Biochemist: This site on deoxyuridine 5'-triphosphate nucleotidohydrolase mixes small hydrophobic residues and glycine-rich loops with scattered charges. How does a nanobody cover the greasy parts while satisfying the polar groups beside them?

The target is: MPVESSCSIKFAKLSEKAFAPVRGSVQAAGYDLKSAYEYVIPGRGKELVKTDLQIQVPDGTYGRVAPRSGLAWKNHIDVGAGVIDADYRGNVGVVMFNHSDSDFKISPGDRVAQLICEKIAYPDLVEVKTLDSTERGDGGFGSTGTN

The starting nanobody is: QVQLVESGGGLVQAGDSLRLSCAASGRTSGFQAMGWFRQALGKEREFVAVIEFKPEFTYYTDSVKGRFTISRDNAKNTVYLQMNSLKPEDTAVYYCARILVLLYSPSDLEDFADYWGQGTQVTVSS

This is the structural model for those sequences.
Amino acid sequence: MPVESSCSIKFAKLSEKAFAPVRGSVQAAGYDLKSAYEYVIPGRGKELVKTDLQIQVPDGTYGRVAPRSGLAWKNHIDVGAGVIDADYRGNVGVVMFNHSDSDFKISPGDRVAQLICEKIAYPDLVEVKTLDSTERGDGGFGSTGTN
Amino acid sequence: QVQLVESGGGLVQAGDSLRLSCAASGRTSGFQAMGWFRQALGKEREFVAVIEFKPEFTYYTDSVKGRFTISRDNAKNTVYLQMNSLKPEDTAVYYCARILVLLYSPSDLEDFADYWGQGTQVTVSS
């Protein structure tokens, strides 16, 4: 690795309303993202929840905006999209779907998602006529045999 | 209903400046950004610049950084593109667009545009 730490997230606040990302525990997979504003997500609807943060992820990673387990299980909240390209410097938004029939209220500072830095490869695309065989061979239906 | 009207295009020489204007008619709540795109003859339309309103934030394609500046006059519902140090490669029809959301990748911005102007021609001779 270069002399610079490659395992740091840089962030900047786009406004005074932004809240810094936080990791809830030492072993947490991601950093909690907080809403900068108030929102009401209609039942069966969606909303783009702004964090007012810019993010720079470590080299060799991309940013994934992922749901929080509690919001998903208890409140029927799902997170869509969320693939932040490494060169994206816009406002980090959380696309939130509400799969319940009731409106869901968000207040400033509420934890609405988590940001995960995921290692990724950027392979060249190579078109071929056929792919290499696997140890399963070409006799199986996603597993061994058709019998 | 939103209507976007571009103006300020024309024929200029390399190194010159132009200022494009995009006036939005009507009061439009709920949209978060406006942007400029351009399409050169025989090419796909490409992103040039965007300004997000709250908080105010600007973003540019690499080929225009340092030369172009997007700005907004909220009182006039008008967005401007100041184009300095113009090059023949900047020759295109320039479109302004209302952008519903700014998300994650510059290549996706066109997908979030829901209203477009008719375009204004900029021609930069060498």

Structural biologist: Every structure and outcome here is computed, with nothing measured in a lab. Numbering runs sequentially along each chain, without an antibody scheme. Each mutant is built on and compared with the template, the best design so far.

Biochemist: What about the nanobody replacements E52→Y + P55→Y + Y104→W? In CDR2, E52 forms a salt bridge with target K50, and P55 rests on target L14, S15 and D52. In CDR3, Y104 nestles among target V65, A81, G82, V83, I84 and G93, hydrogen-bonding to the backbones of G93 and D85.

Structural biologist: The mutant is predicted to bind far worse, with no reliable placement on the target. All three side chains grow, so crowding is plausible, but none can be singled out.

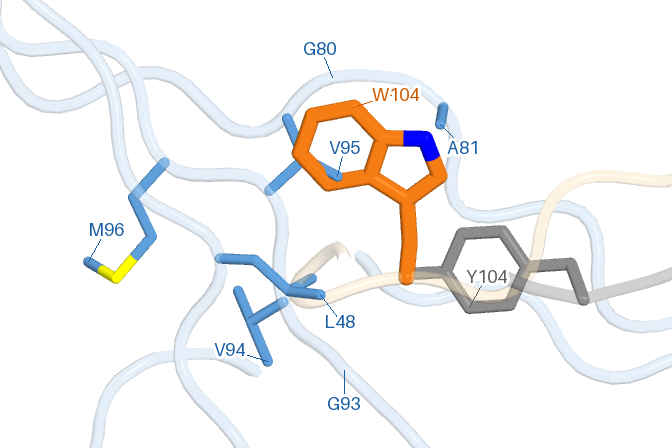
Y104→W overlaid on the earlier pose near target A81, G93 and V95, with the old side chain gray, the new one orange and target residues blue. In every panel, a dashed line is a polar contact in that particular model; the text follows the consensus of the predictions, so the two can differ.

Biochemist: And L109→F? This CDR3 leucine has no lasting contact with the target.

Structural biologist: Predicted binding is better, so this becomes the template. F109 meets target Y88, as does the nanobody's P106 now. The larger aromatic side chain probably reaches a ring that leucine cannot.

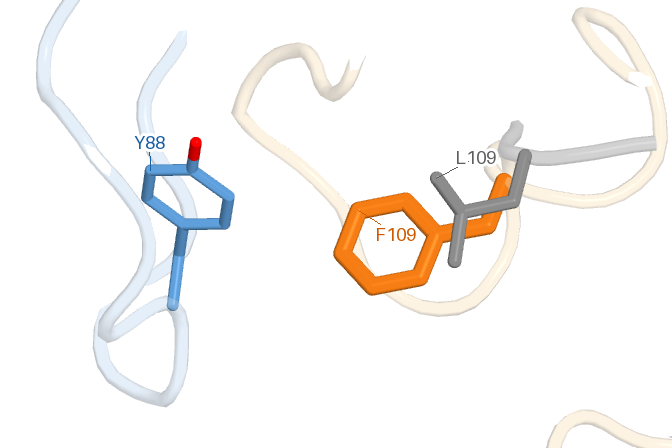
L109→F beside target Y88.

Biochemist: How about P55→Y + V101→M + Y104→Q? P55 lies by target L14, V101 in CDR3 touches target L48, and Y104 occupies its pocket.

Structural biologist: This is predicted to bind far worse and finds no dependable pose. Glutamine may fill the pocket poorly, though either other replacement could be responsible.

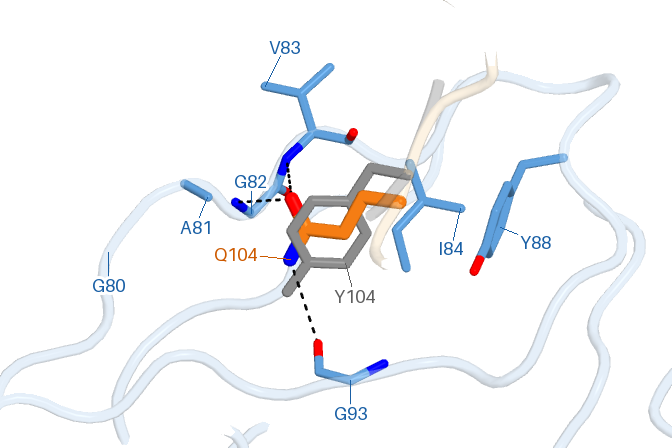
Y104→Q near target A81, V83 and I84.

Biochemist: Take F57→S + I99→E + F112→A. F57 in CDR2 covers target L14, Q54, R89 and G90, while the two CDR3 residues make no consistent target contact.

Structural biologist: Far worse binding is predicted, and the pose is unresolved. Besides the ring lost at the interface, removing hydrophobic side chains at 99 and 112 might unsettle CDR3 itself.

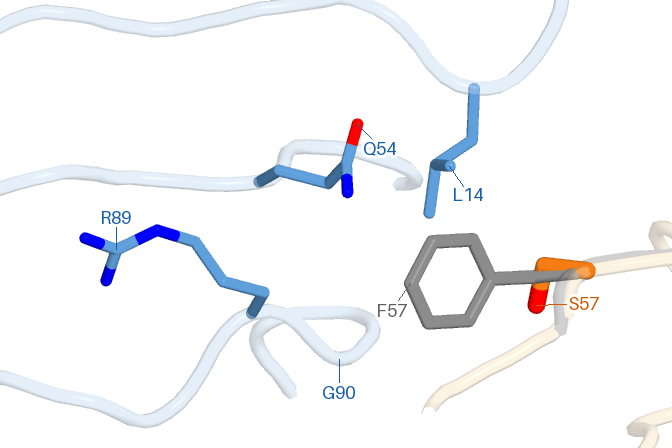
F57→S overlaid on the earlier pose near target L14, Q54, R89 and G90.

Biochemist: What of E52→Y + L102→K? E52 pairs with target K50, and the backbone of L102 in CDR3 hydrogen-bonds to target Y88.

Structural biologist: It is expected to bind far worse, with no trustworthy docking. Removing an acid and adding a base could be unfavorable near target K50, but their effects are inseparable.

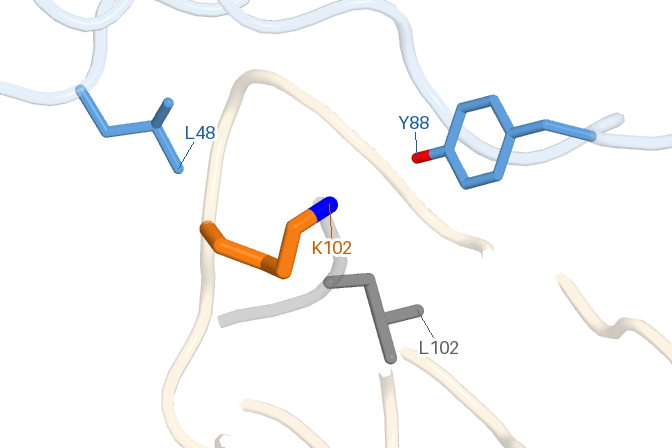
L102→K overlaid on the earlier pose near target L48 and Y88.

Biochemist: Consider Q32→D + A33→G + F57→R. In CDR1, Q32 grazes target L48 and K50, and A33 has no regular contact. F57 lies against the target patch around R89.

Structural biologist: The prediction is far worse binding, without a settled pose. Arginine might repel target R89, and glycine might loosen CDR1.

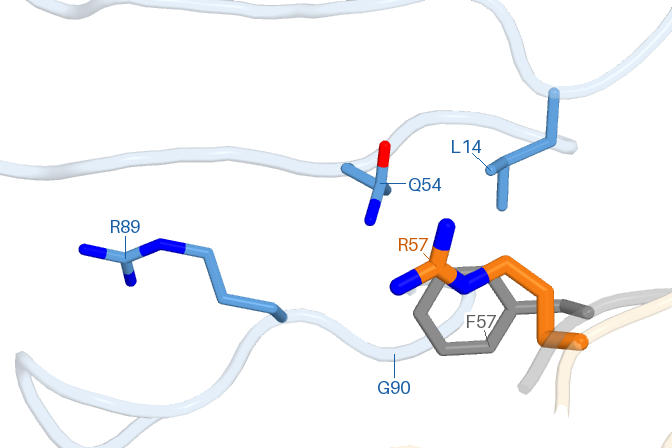
F57→R near target L14, Q54, R89 and G90.

Biochemist: And K54→H + Y59→F + P106→I? In CDR2, the K54 backbone bonds to target K50, while Y59 touches target R89 and bonds to the backbone of D87. P106 in CDR3 leans on target Y88.

Structural biologist: This mutant is predicted to bind better, and all three replacements enter the template. H54 keeps the backbone bond, F59 has no persistent contact, and I106 lies against target D87. Less positive charge near target K50 may help, or the new packing may, but no replacement is tested separately.

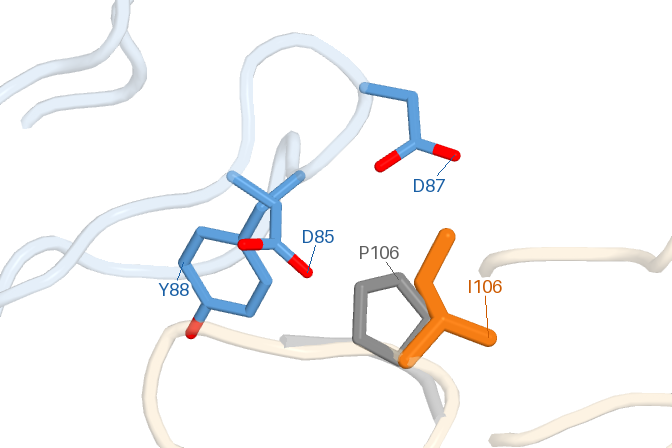
P106→I near target D85, D87 and Y88.

Biochemist: What does F57→N do alone? In this template the ring contacts target L14, R89 and G90.

Structural biologist: It is predicted to bind worse. N57 still touches target L14 and hydrogen-bonds to the backbone of R89. The nanobody's F59 comes onto target R89 and G90, but E52 loses its salt bridge. In this setting, the new contacts apparently fail to repay what is lost.

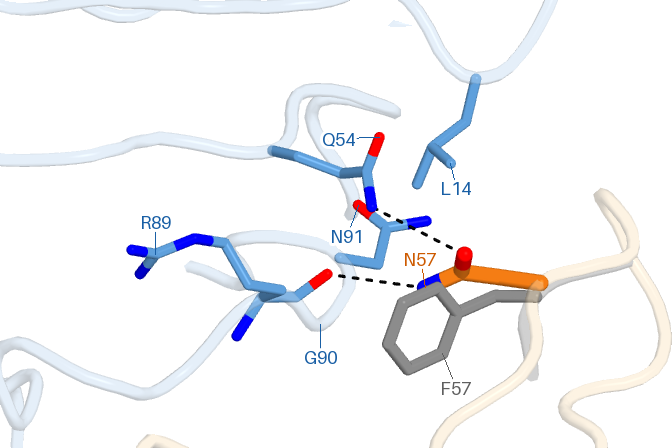
F57→N near target L14, R89, G90 and N91.

Biochemist: How about P55→I + F59→A? P55 sits on target L14, S15 and D52, and F59 has no firm contact.

Structural biologist: Modelled binding is worse. I55 retains only target L14, and A59 stays clear. The nanobody's H54 trades its bond to target K50 for one to Y37, and its F57 leaves target L14. Proline may hold this loop in shape, although the F59 replacement could also contribute.

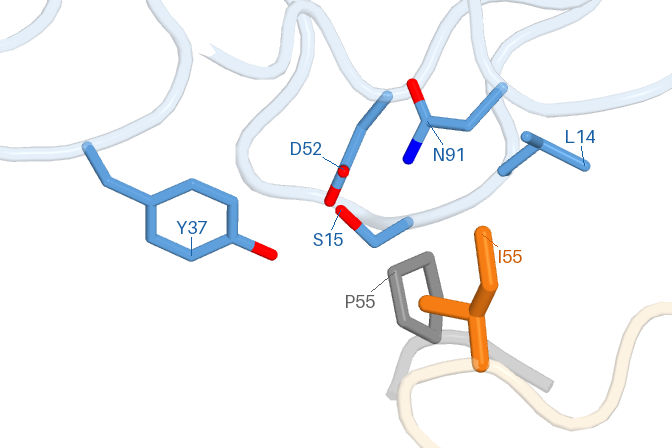
P55→I near target L14, S15, Y37 and D52.

Biochemist: Take E56→P + F57→A + L103→F. E56 in CDR2 brushes target L14, F57 covers target L14, R89 and G90, and L103 in CDR3 contacts target V95.

Structural biologist: That is predicted to bind far worse, and no convincing pose emerges. Consecutive prolines might distort CDR2, but lost packing at 57 or extra bulk at 103 could equally matter.

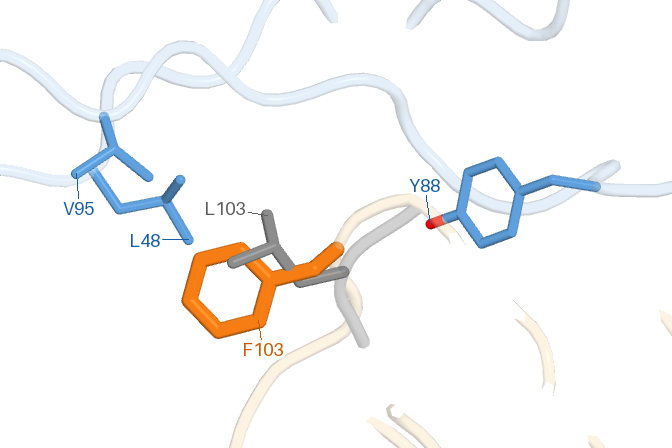
L103→F near target L48, Y88 and V95.

Biochemist: What about Y104→A alone? The tyrosine spans target V65, the stretch from A81 to I84, and G93.

Structural biologist: Predicted binding is far worse. A104 keeps only the contact with target I84 and the backbone bond to D85. The nanobody's L102 loses its bond to target Y88, while F59 picks up target R89. Alanine presumably leaves the pocket largely empty, which marks the tyrosine side chain as an anchor.

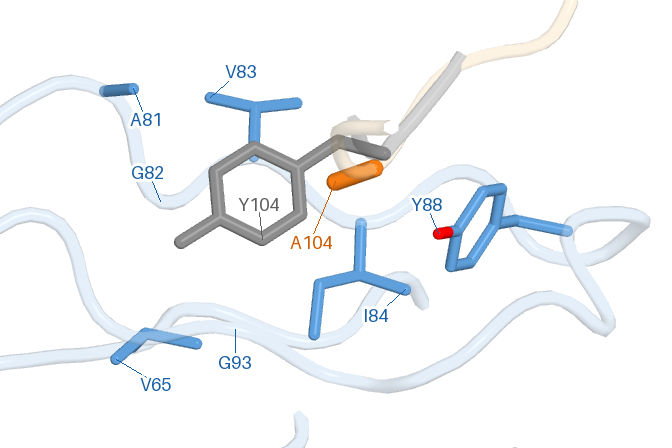
Y104→A near target V65, A81, I84 and G93.

Biochemist: And S105→T? This CDR3 serine hydrogen-bonds to target D85.

Structural biologist: The mutant is expected to bind worse. T105 touches target D85 without the hydrogen bond, though F59 gains contact with target R89. The added methyl probably keeps the hydroxyl from pointing at the aspartate.

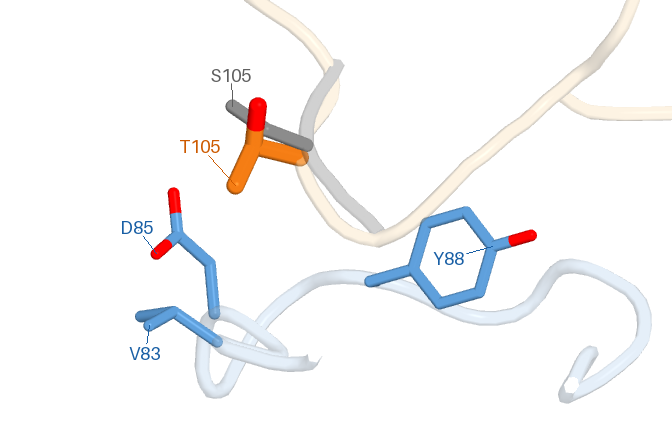
S105→T near target V83, D85 and Y88.

Biochemist: Consider P55→W + L103→V. The proline contacts target L14, S15 and D52, and the leucine contacts target V95.

Structural biologist: Far worse binding is predicted. W55 touches target L14 and bonds to its backbone, while V103 contacts target L48 instead of V95. F59 reaches target Y88, and Y104 bonds to the target's V95 backbone. However, E52 and H54 both lose their bonds to target K50, and F57 leaves target R89. Such widespread change suggests a displaced nanobody, perhaps pushed by the bulky tryptophan.

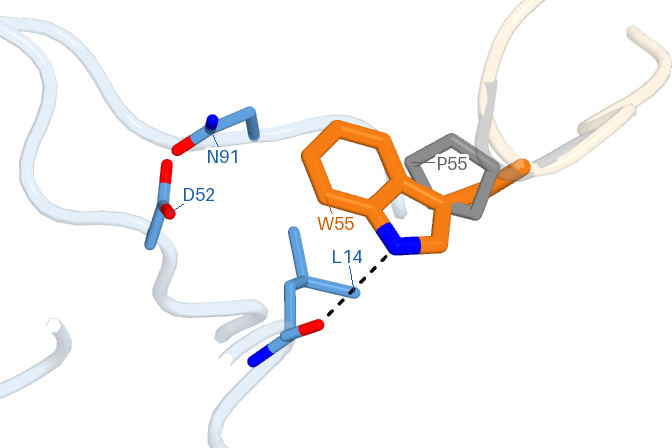
P55→W near target L14, D52 and N91, with the old binder overlaid on the new pose.

Biochemist: How does Y104→N fare? The tyrosine both fills its pocket and bonds to the target's G93 backbone.

Structural biologist: It is predicted to bind worse, a milder setback than with alanine. N104 bonds to the backbones of target A81 and G93, keeps I84 and D85, and adds a backbone bond to target Y88. L103 gains target A81 and G93, and F59 gains target R89. These contacts seem to compensate only partly for the missing ring.

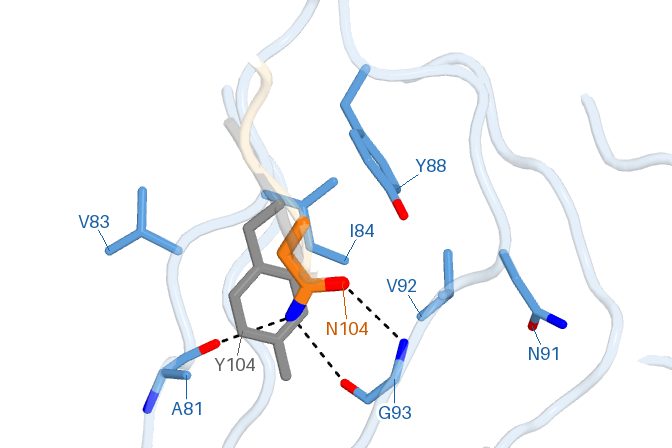
Y104→N near target A81, I84, Y88 and G93.

Biochemist: What of F57→N + T58→S? F57 lies on target L14, R89 and G90, and its neighbor T58 has no stable target contact.

Structural biologist: The pair is predicted to bind better and becomes the template. N57 again touches target L14 and bonds to the R89 backbone. E52 again loses its salt bridge, but now settles on target G90 and N91, bonding to the N91 backbone. Since F57→N alone is unfavorable, T58→S makes the difference in this pairing. S58 has no steady contact itself, so it may act by letting the loop adjust.

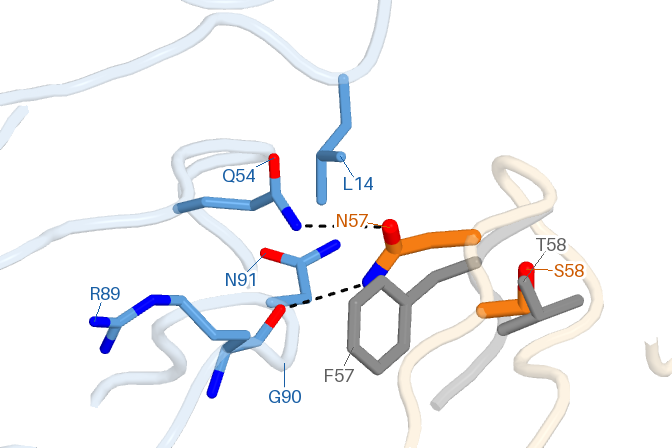
F57→N + T58→S near target L14, R89, G90 and N91.

Biochemist: And L102→F + Y104→E? L102 now both touches target Y88 and bonds to it through its backbone, while Y104 fills the pocket.

Structural biologist: This is computed to bind far worse. F102 touches target Y88 and G90 but lacks the hydrogen bond. E104 contacts target A81, V83 and I84 and bonds to the backbones of G82, V83 and D85, losing V65 and G93. Burying a charge there is probably costly, though the phenylalanine may share the blame.

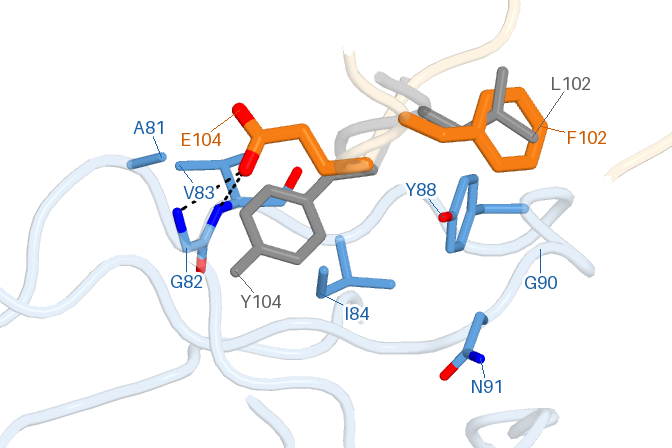
L102→F + Y104→E near target A81, V83, I84 and Y88.

Biochemist: What about L103→S? Here the leucine lies across target L48 and V95.

Structural biologist: Predicted binding is worse. S103 makes a backbone bond to target Y88, but L102 loses its own, and the leucine's hydrophobic contacts disappear. Serine is probably too small and polar to cover those strand residues.

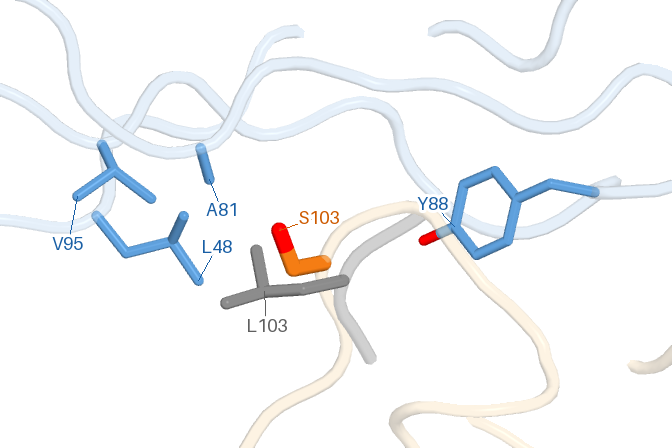
L103→S near target L48, Y88 and V95.

Biochemist: Which design is best overall?

Structural biologist: The one carrying K54→H + F57→N + T58→S + Y59→F + P106→I + L109→F. It is predicted to bind far better than the start, with a confidently modelled interface.

Its sequence is: QVQLVESGGGLVQAGDSLRLSCAASGRTSGFQAMGWFRQALGKEREFVAVIEFHPENSFYTDSVKGRFTISRDNAKNTVYLQMNSLKPEDTAVYYCARILVLLYSISDFEDFADYWGQGTQVTVSS

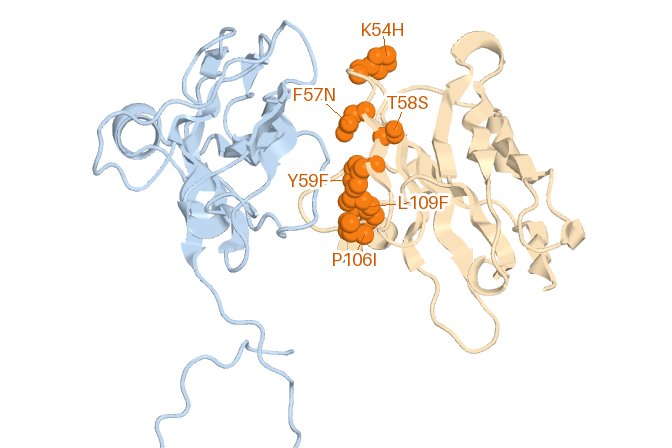
The final complex, with the target pale blue, the binder pale orange and side chains that differ from the start as orange spheres.

Biochemist: So what does this target want from a binder?

Structural biologist: In CDR3, the predictions favor tyrosine at 104, filling the target pocket around V65, A81 and I84 while bonding to backbone. They favor leucine at 103 over target L48 and V95, serine at 105 bonding to target D85, and phenylalanine at 109 against target Y88. V101, L102 and I106 extend the packing, though none is tested alone.

In CDR2, they favor compact proline at 55 and polar contacts with target backbone, from N57 to R89 and from E52 to N91, provided serine at 58 accompanies the asparagine. H54 bonds to target K50 and F59 ends up on target R89 and G90, while the original salt bridge is dispensable in this arrangement.

The predictions argue against shrinking 104, making 103 small and polar, or branching 105. Bulk at 55 and charge at 104 also look unfavorable, but appear only alongside other replacements. Extra hydrogen bonds alone do not seem to repay the loss of well-fitted hydrophobic packing.